The binder covers a set of strands, together with the helices and loops beside them, on a fibrinogen C-terminal domain-containing protein from Euteleostomi. This surface mixes aromatic and aliphatic side chains with charged groups and accessible backbone. All structures and binding outcomes described here are computed, and none is measured.

Target sequence: FLKNHHCANIFLLKGGKREEEKPFRDCADVYHAGFNKSGIYTIYINNMPEPKKVFCNMDINGGGWTVIQHREDGSLDFQRGWKEYKMGFGNPSGEYWLGNEFIFAITSQRQYTLRIELMDWEGNRAYSQYDRFHIGNEKQNYR

Starting 64-residue minibinder: MPLTPEELLEAVAEVRPDDPTGSSRPAKAYRVFASGLSGDPEWREAAVEVLERLRMTAYLRPDD

In silico complex, binder last:
Amino acid sequence: FLKNHHCANIFLLKGGKREEEKPFRDCADVYHAGFNKSGIYTIYINNMPEPKKVFCNMDINGGGWTVIQHREDGSLDFQRGWKEYKMGFGNPSGEYWLGNEFIFAITSQRQYTLRIELMDWEGNRAYSQYDRFHIGNEKQNYR
Amino acid sequence: MPLTPEELLEAVAEVRPDDPTGSSRPAKAYRVFASGLSGDPEWREAAVEVLERLRMTAYLRPDD
Repeated sequence: FLKNHHCANIFLLKGGKREEEKPFRDCADVYHAGFNKSGIYTIYINNMPEPKKVFCNMDINGGGWTVIQHREDGSLDFQRGWKEYKMGFGNPSGEYWLGNEFIFAITSQRQYTLRIELMDWEGNRAYSQYDRFHIGNEKQNYR
Repeated sequence: MPLTPEELLEAVAEVRPDDPTGSSRPAKAYRVFASGLSGDPEWREAAVEVLERLRMTAYLRPDD
């Protein structure tokens, strides 16, 4: 919006001197802006009309991880239909699925690494990371 | 016999044998999970097992 302008015009329109504001596209942007605590943040995903609340993990390997799915205590029902998996369900403060439409929009912004962590109920853990992760649109069944 | 977390990760990560395009490794984990949960019967059993037996968290971060 004002990437190539001095921030002074934005400050004057908003009634004060401030740094140029950039919308956070994902949790990496949040981390780069100096927010290094894990928690809930609002991101503005390209081509989506509304901002989206997500959990950002800032503790793993240099921070900036946008959580797209979280399971912890089994309390949320994940046996959902297409529409719910498209638009998301649950809450970033606990268990949730972000939504395939939002994951498509995020991974259309740039190239992403997908990290998956698994832990069983006895404490055994594993993870994988996959570079250049993206999915197709709804017509492609988000493949 | 229950699957270990690593066995489930491998199942989630595998390219389907009949995919001639050879989808990238990052897409495999997500496709298996999303397809199973969206009602694709081929993947549903693995996806339900992940949800019922394991704590899974999935994350995105830009490549460098």

Substitutions always refer to the binder. Each variant is compared with the template, the best design up to that point, which changes only where stated.

The first variant combines L8I, L9F, E52R and L60D, and scores far below the starting template. It has no reliable modelled pose. In the template, L60 on the binder's strand nestles among target I68, I106, Y112, L114 and F133. Burying a carboxylate there is a plausible cause, although the substitutions in the first and third helices may contribute.

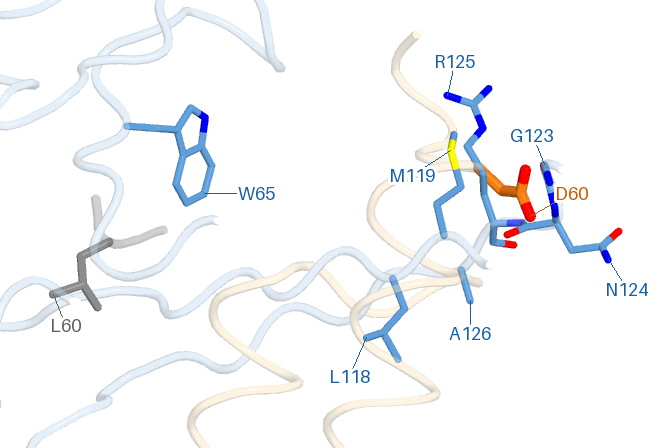
L60D, with the variant overlaid on the earlier pose and target W65, L118 and M119 among the residues drawn; old side chains are gray, new ones orange and target residues blue. The close-ups each come from a single predicted structure, whose polar contacts are dashed; only those that persist from model to model count as bonds in the text.

With P26S, F33L, G39P and Y59V, predicted binding is essentially unchanged. In the second helix, S26 still meets target Y130, and L33 reaches target L114 and I116 as well as W97. Loop residue P39 makes no lasting contact. On the strand, V59 keeps the backbone pairing with target R115 but loses the tyrosine's hydrogen bond to E117.

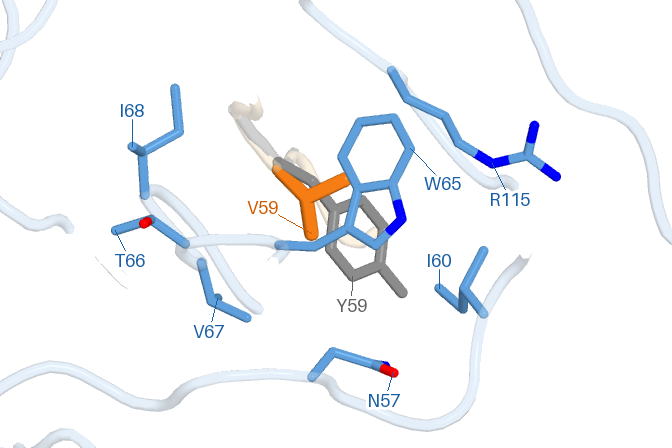
Y59V with target W65, V67 and R115.

L9I with P62D scores level with the template. Position 9, in the first helix, lets go of target I116. At the end of the strand, D62 gives up the proline's contacts with target A28 and Y112 and forms a salt bridge with R110. Repulsion from target D26 may offset that gain.

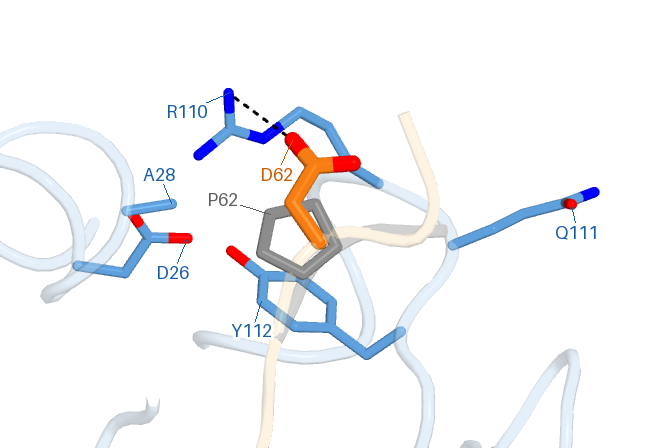
P62D with target D26, R110 and Y112.

Together, P26S, E45R and Y59V are expected to enhance affinity greatly, and this variant becomes the template. S26 now hydrogen-bonds to target Y130, which proline only leaned against. V59, whose branched side chain suits a strand, lies against target W65, T66, V67 and R115. R45, in the third helix, has no persistent target contact. Since P26S and Y59V also appeared in a neutral variant, the gain seems to depend on their context.

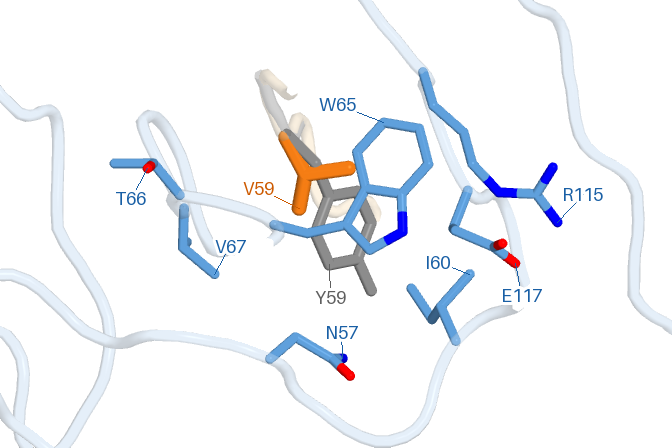
Y59V with target W65, T66, V67 and R115.

The set P17F, G36L, G39P and P41E is predicted to boost binding and is carried forward. Where the loop proline only grazed target R125, F17 spreads across L118 to D120 and N124 to A126. In the second helix, L36 trades glycine's backbone hydrogen bond to target N100 for contact with Y85 and W97. P39 settles against target W82 and N141, while E41 stays clear. Added nonpolar burial probably explains the gain, though no single substitution is isolated.

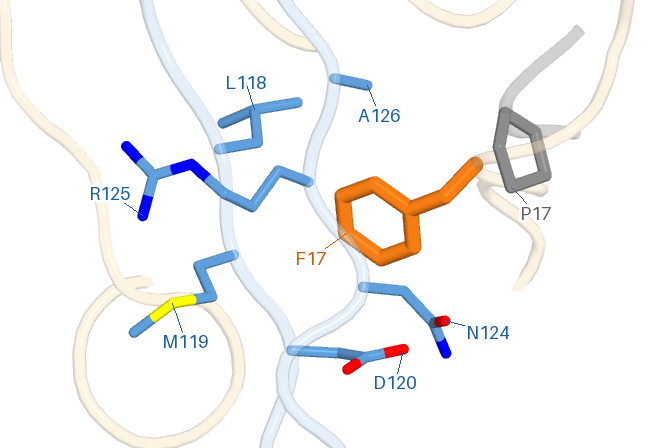
P17F with target L118, M119, R125 and A126.

Y30A with A58Y scores far below this template. Removing the ring at helix position 30 forfeits contact with target L114 and F133. On the strand, Y58 keeps its backbone pairing but extends to target W97 and I116, and binder F33 loses I116. The pair may open a cavity in one place while crowding another.

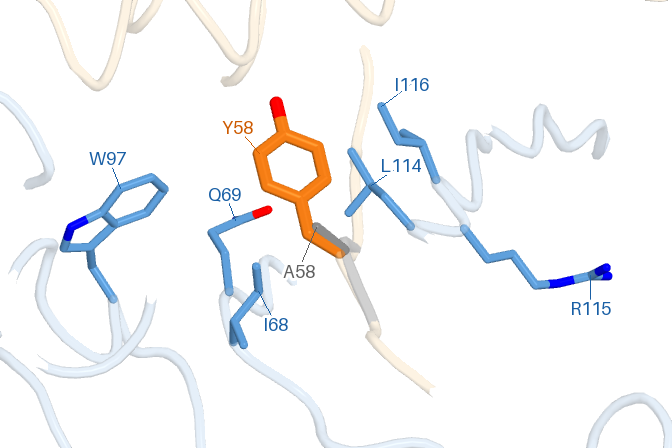
A58Y with target I68, Q69, W97 and I116.

Combining F17Y, L51Y, R55V and T57R is expected to reduce affinity. Y17 abandons nearly all of the phenylalanine's patch, perhaps because its hydroxyl is hard to accommodate. Y51, in the third helix, exchanges target F78 for a hydrogen bond to Q69. On the strand, V55 no longer reaches target W121, and R57 swaps a hydrogen bond to H70 for a salt bridge with E117. The new polar contacts apparently do not repay the losses.

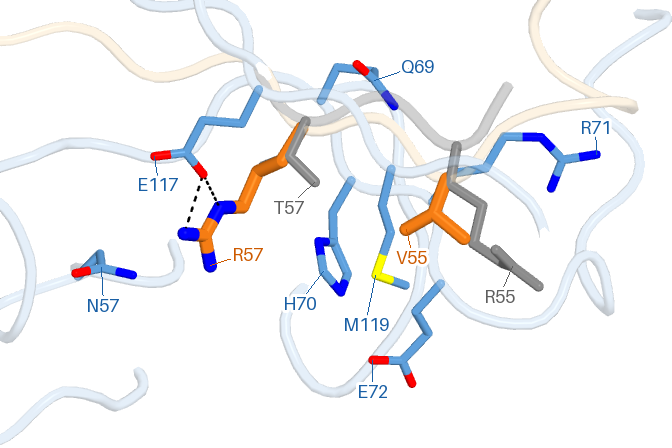
T57R and R55V with target H70, E72, E117 and M119.

S26G, A29S, Y30M and P62A together score below the template. M30 touches the same target residues as the tyrosine, but its backbone hydrogen bond to Y130 disappears. S29 brings a hydroxyl against nonpolar target I116 and L118, and A62 loses target D26 and A28. G26 keeps its backbone bond to target Y130, although glycine may loosen the helix.

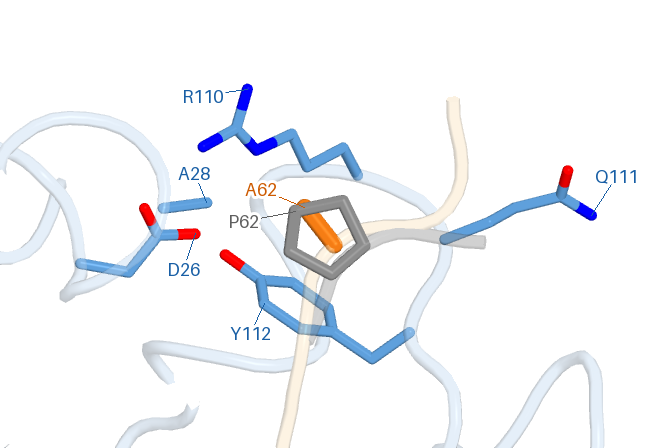
P62A with target D26, A28, R110 and Y112.

No appreciable change in affinity is predicted for R53N, M56L and D63E. N53, at the end of the third helix, loses a backbone hydrogen bond to target W121. L56 reproduces the methionine's strand pairing and its contact with target I116 and L118. In the terminal loop, the longer E63 touches more of the target but drops the hydrogen bonds to T113 and remains near the like charge of D131.

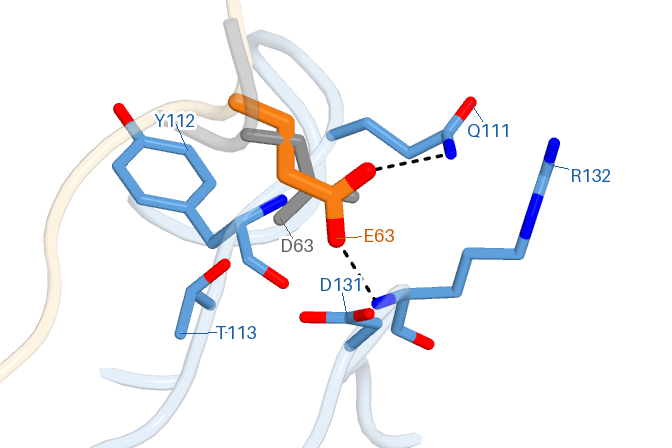
D63E with target Q111, T113, D131 and R132.

Pairing L54F with D63E also scores on a par with the template. In the loop before the strand, F54 only brushes target M119, D120 and W121, whereas leucine rested on D120. E63 again lies near target D131, this time keeping a hydrogen bond to T113.

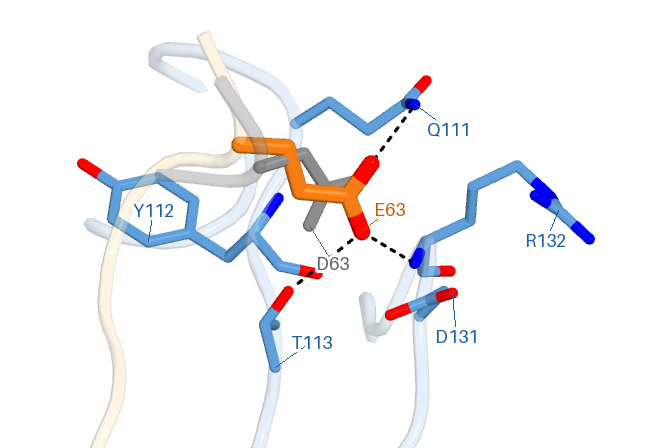
D63E with target Q111, Y112, T113 and D131.

L37F with L54Y is predicted to diminish binding. At the end of the second helix, F37 adds target I103 to the leucine's contacts but loses the backbone hydrogen bond to N100. Y54 stays on target D120. Binder R25, A29 and L60 each shed a contact, suggesting that the extra bulk shifts the fit.

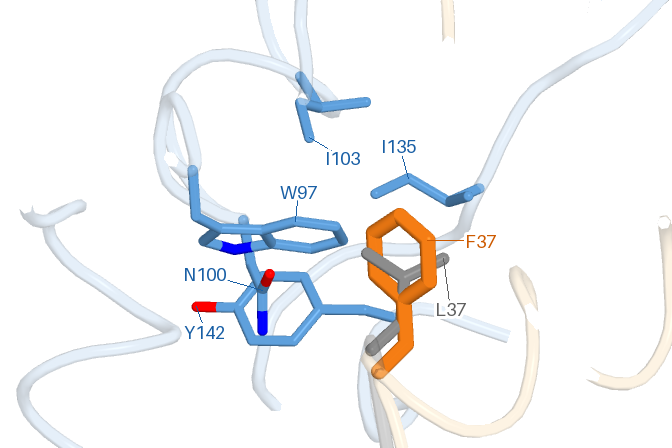
L37F with target W97, N100, I103 and I135.

The variant carrying Y30F, F33Y, P39R and E49D scores far below the template. F30 retains the tyrosine's contacts, and D49 stays at the margin near target Q79. Y33 loses target F133 and places a hydroxyl in a hydrophobic site, which may be costly. R39 gains a hydrogen bond to target N141 but removes the loop's rigid proline, and nearby binder L36, L37 and R44 all lose interactions.

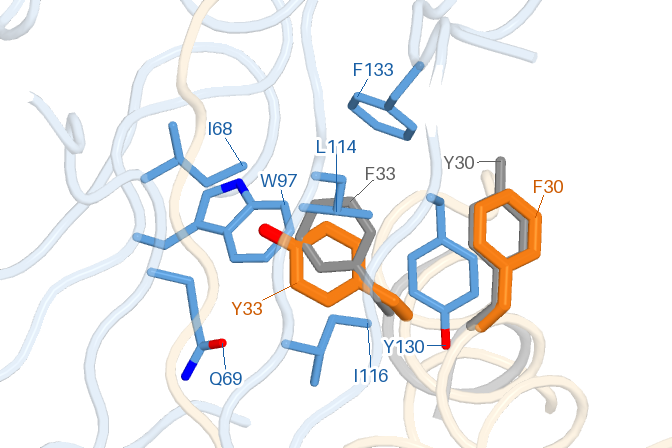
F33Y and Y30F with target W97, L114, I116, Y130 and F133.

K28F with D63E is expected to enhance affinity, and the variant becomes the template. F28, in the second helix, makes only glancing contact with target L118, where lysine had no stable partner. Binder A29, M56 and L60 gain contacts with target L118, Q69 and I106, respectively. E63 retains hydrogen bonds to target Q111 and T113. Because both earlier D63E variants were neutral, K28F is the likelier contributor, perhaps by seating the helix more snugly.

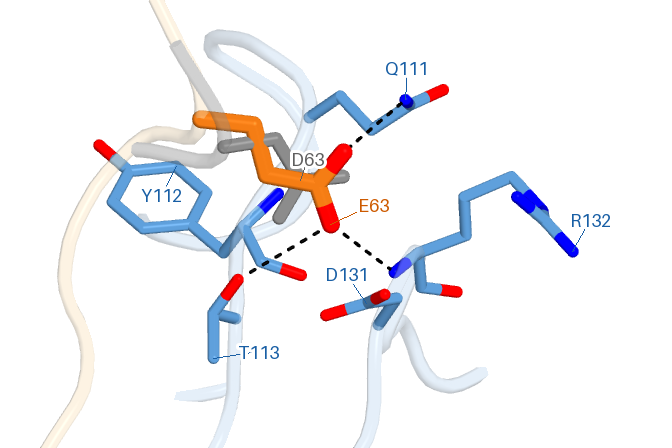
D63E with target Q111, T113, D131 and R132.

F17G with V59Y scores below the new template. Glycine leaves the patch around target L118 and A126 uncovered. Y59 restores the original tyrosine's broader contacts, including the hydrogen bond to target E117, so the missing phenylalanine is the more evident explanation.

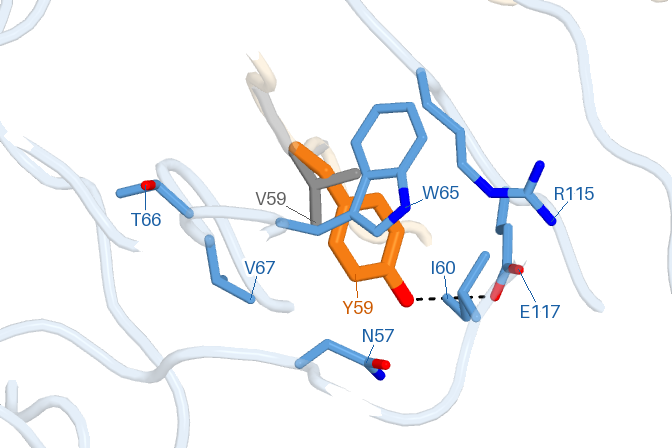
V59Y with target N57, I60, W65 and E117.

A large reduction in affinity is expected from R25Q, F33L, L54H and A58V. In the second helix, Q25 loses target L118 and L33 loses I68, while loop residue H54 slips off target D120. V58 extends to target L114 and I116, and its strand neighbours M56 and L60 each lose a contact. F33L was tolerated in an earlier combination, so crowding at position 58 is a reasonable suspect, as with A58Y.

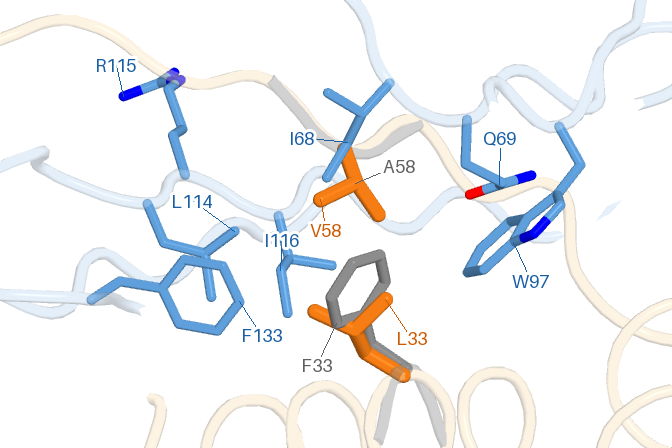
A58V and F33L with target I68, W97, L114 and I116.

V48Y, R55M and T57N leave predicted binding about the same. Y48, in the third helix, meets target F78 and Q79 just as valine did. M55 gives up the salt bridge to target E72 and the contact with W121, but stays paired with M119. N57 in the binder keeps the hydrogen bond to target H70 and adds one to the backbone of R71, which may compensate.

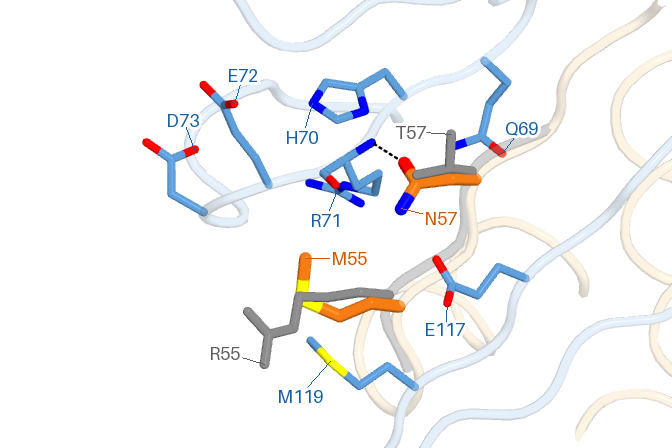
R55M and T57N with target H70, R71, E72 and M119.

The best design overall is the template obtained with K28F and D63E. It also carries P17F, P26S, G36L, G39P, P41E, E45R and Y59V, scores far above the starting design and has a confidently predicted interface.

Final sequence: MPLTPEELLEAVAEVRFDDPTGSSRSAFAYRVFASLLSPDEEWRRAAVEVLERLRMTAVLRPED

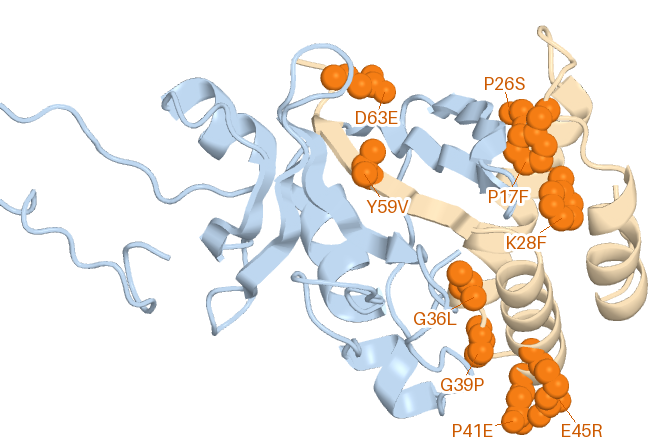
The final complex, with the target pale blue, the binder pale orange and side chains that differ from the start shown as orange spheres.

The predictions favor a binder whose strand, from position 55 to 61, pairs through its backbone with target T66 to R71 on one side and T113 to M119 on the other. That strand is best served by a long side chain at 55, methionine or leucine at 56, a modest polar residue at 57 for target H70, alanine at 58, a compact valine at 59 and a buried leucine at 60. Beside it, the second helix covers the target's hydrophobic surface, including W97, L114, I116 and F133, with Y30, F33, L36 and L37, while S26 supplies a hydrogen bond near target Y130. Phenylalanine is favored at 17 and probably at 28, both near target L118, and proline suits position 39 against target W82.

Most of these preferences are inferred from combined substitutions. With that caution, the predictions argue against charge at 60, added bulk at 37 or 58, a hydroxyl on the ring at 17 or 33, and removal of the ring at 17 or 30. New salt bridges at the edges of the interface bring no predicted gain in the combinations tried.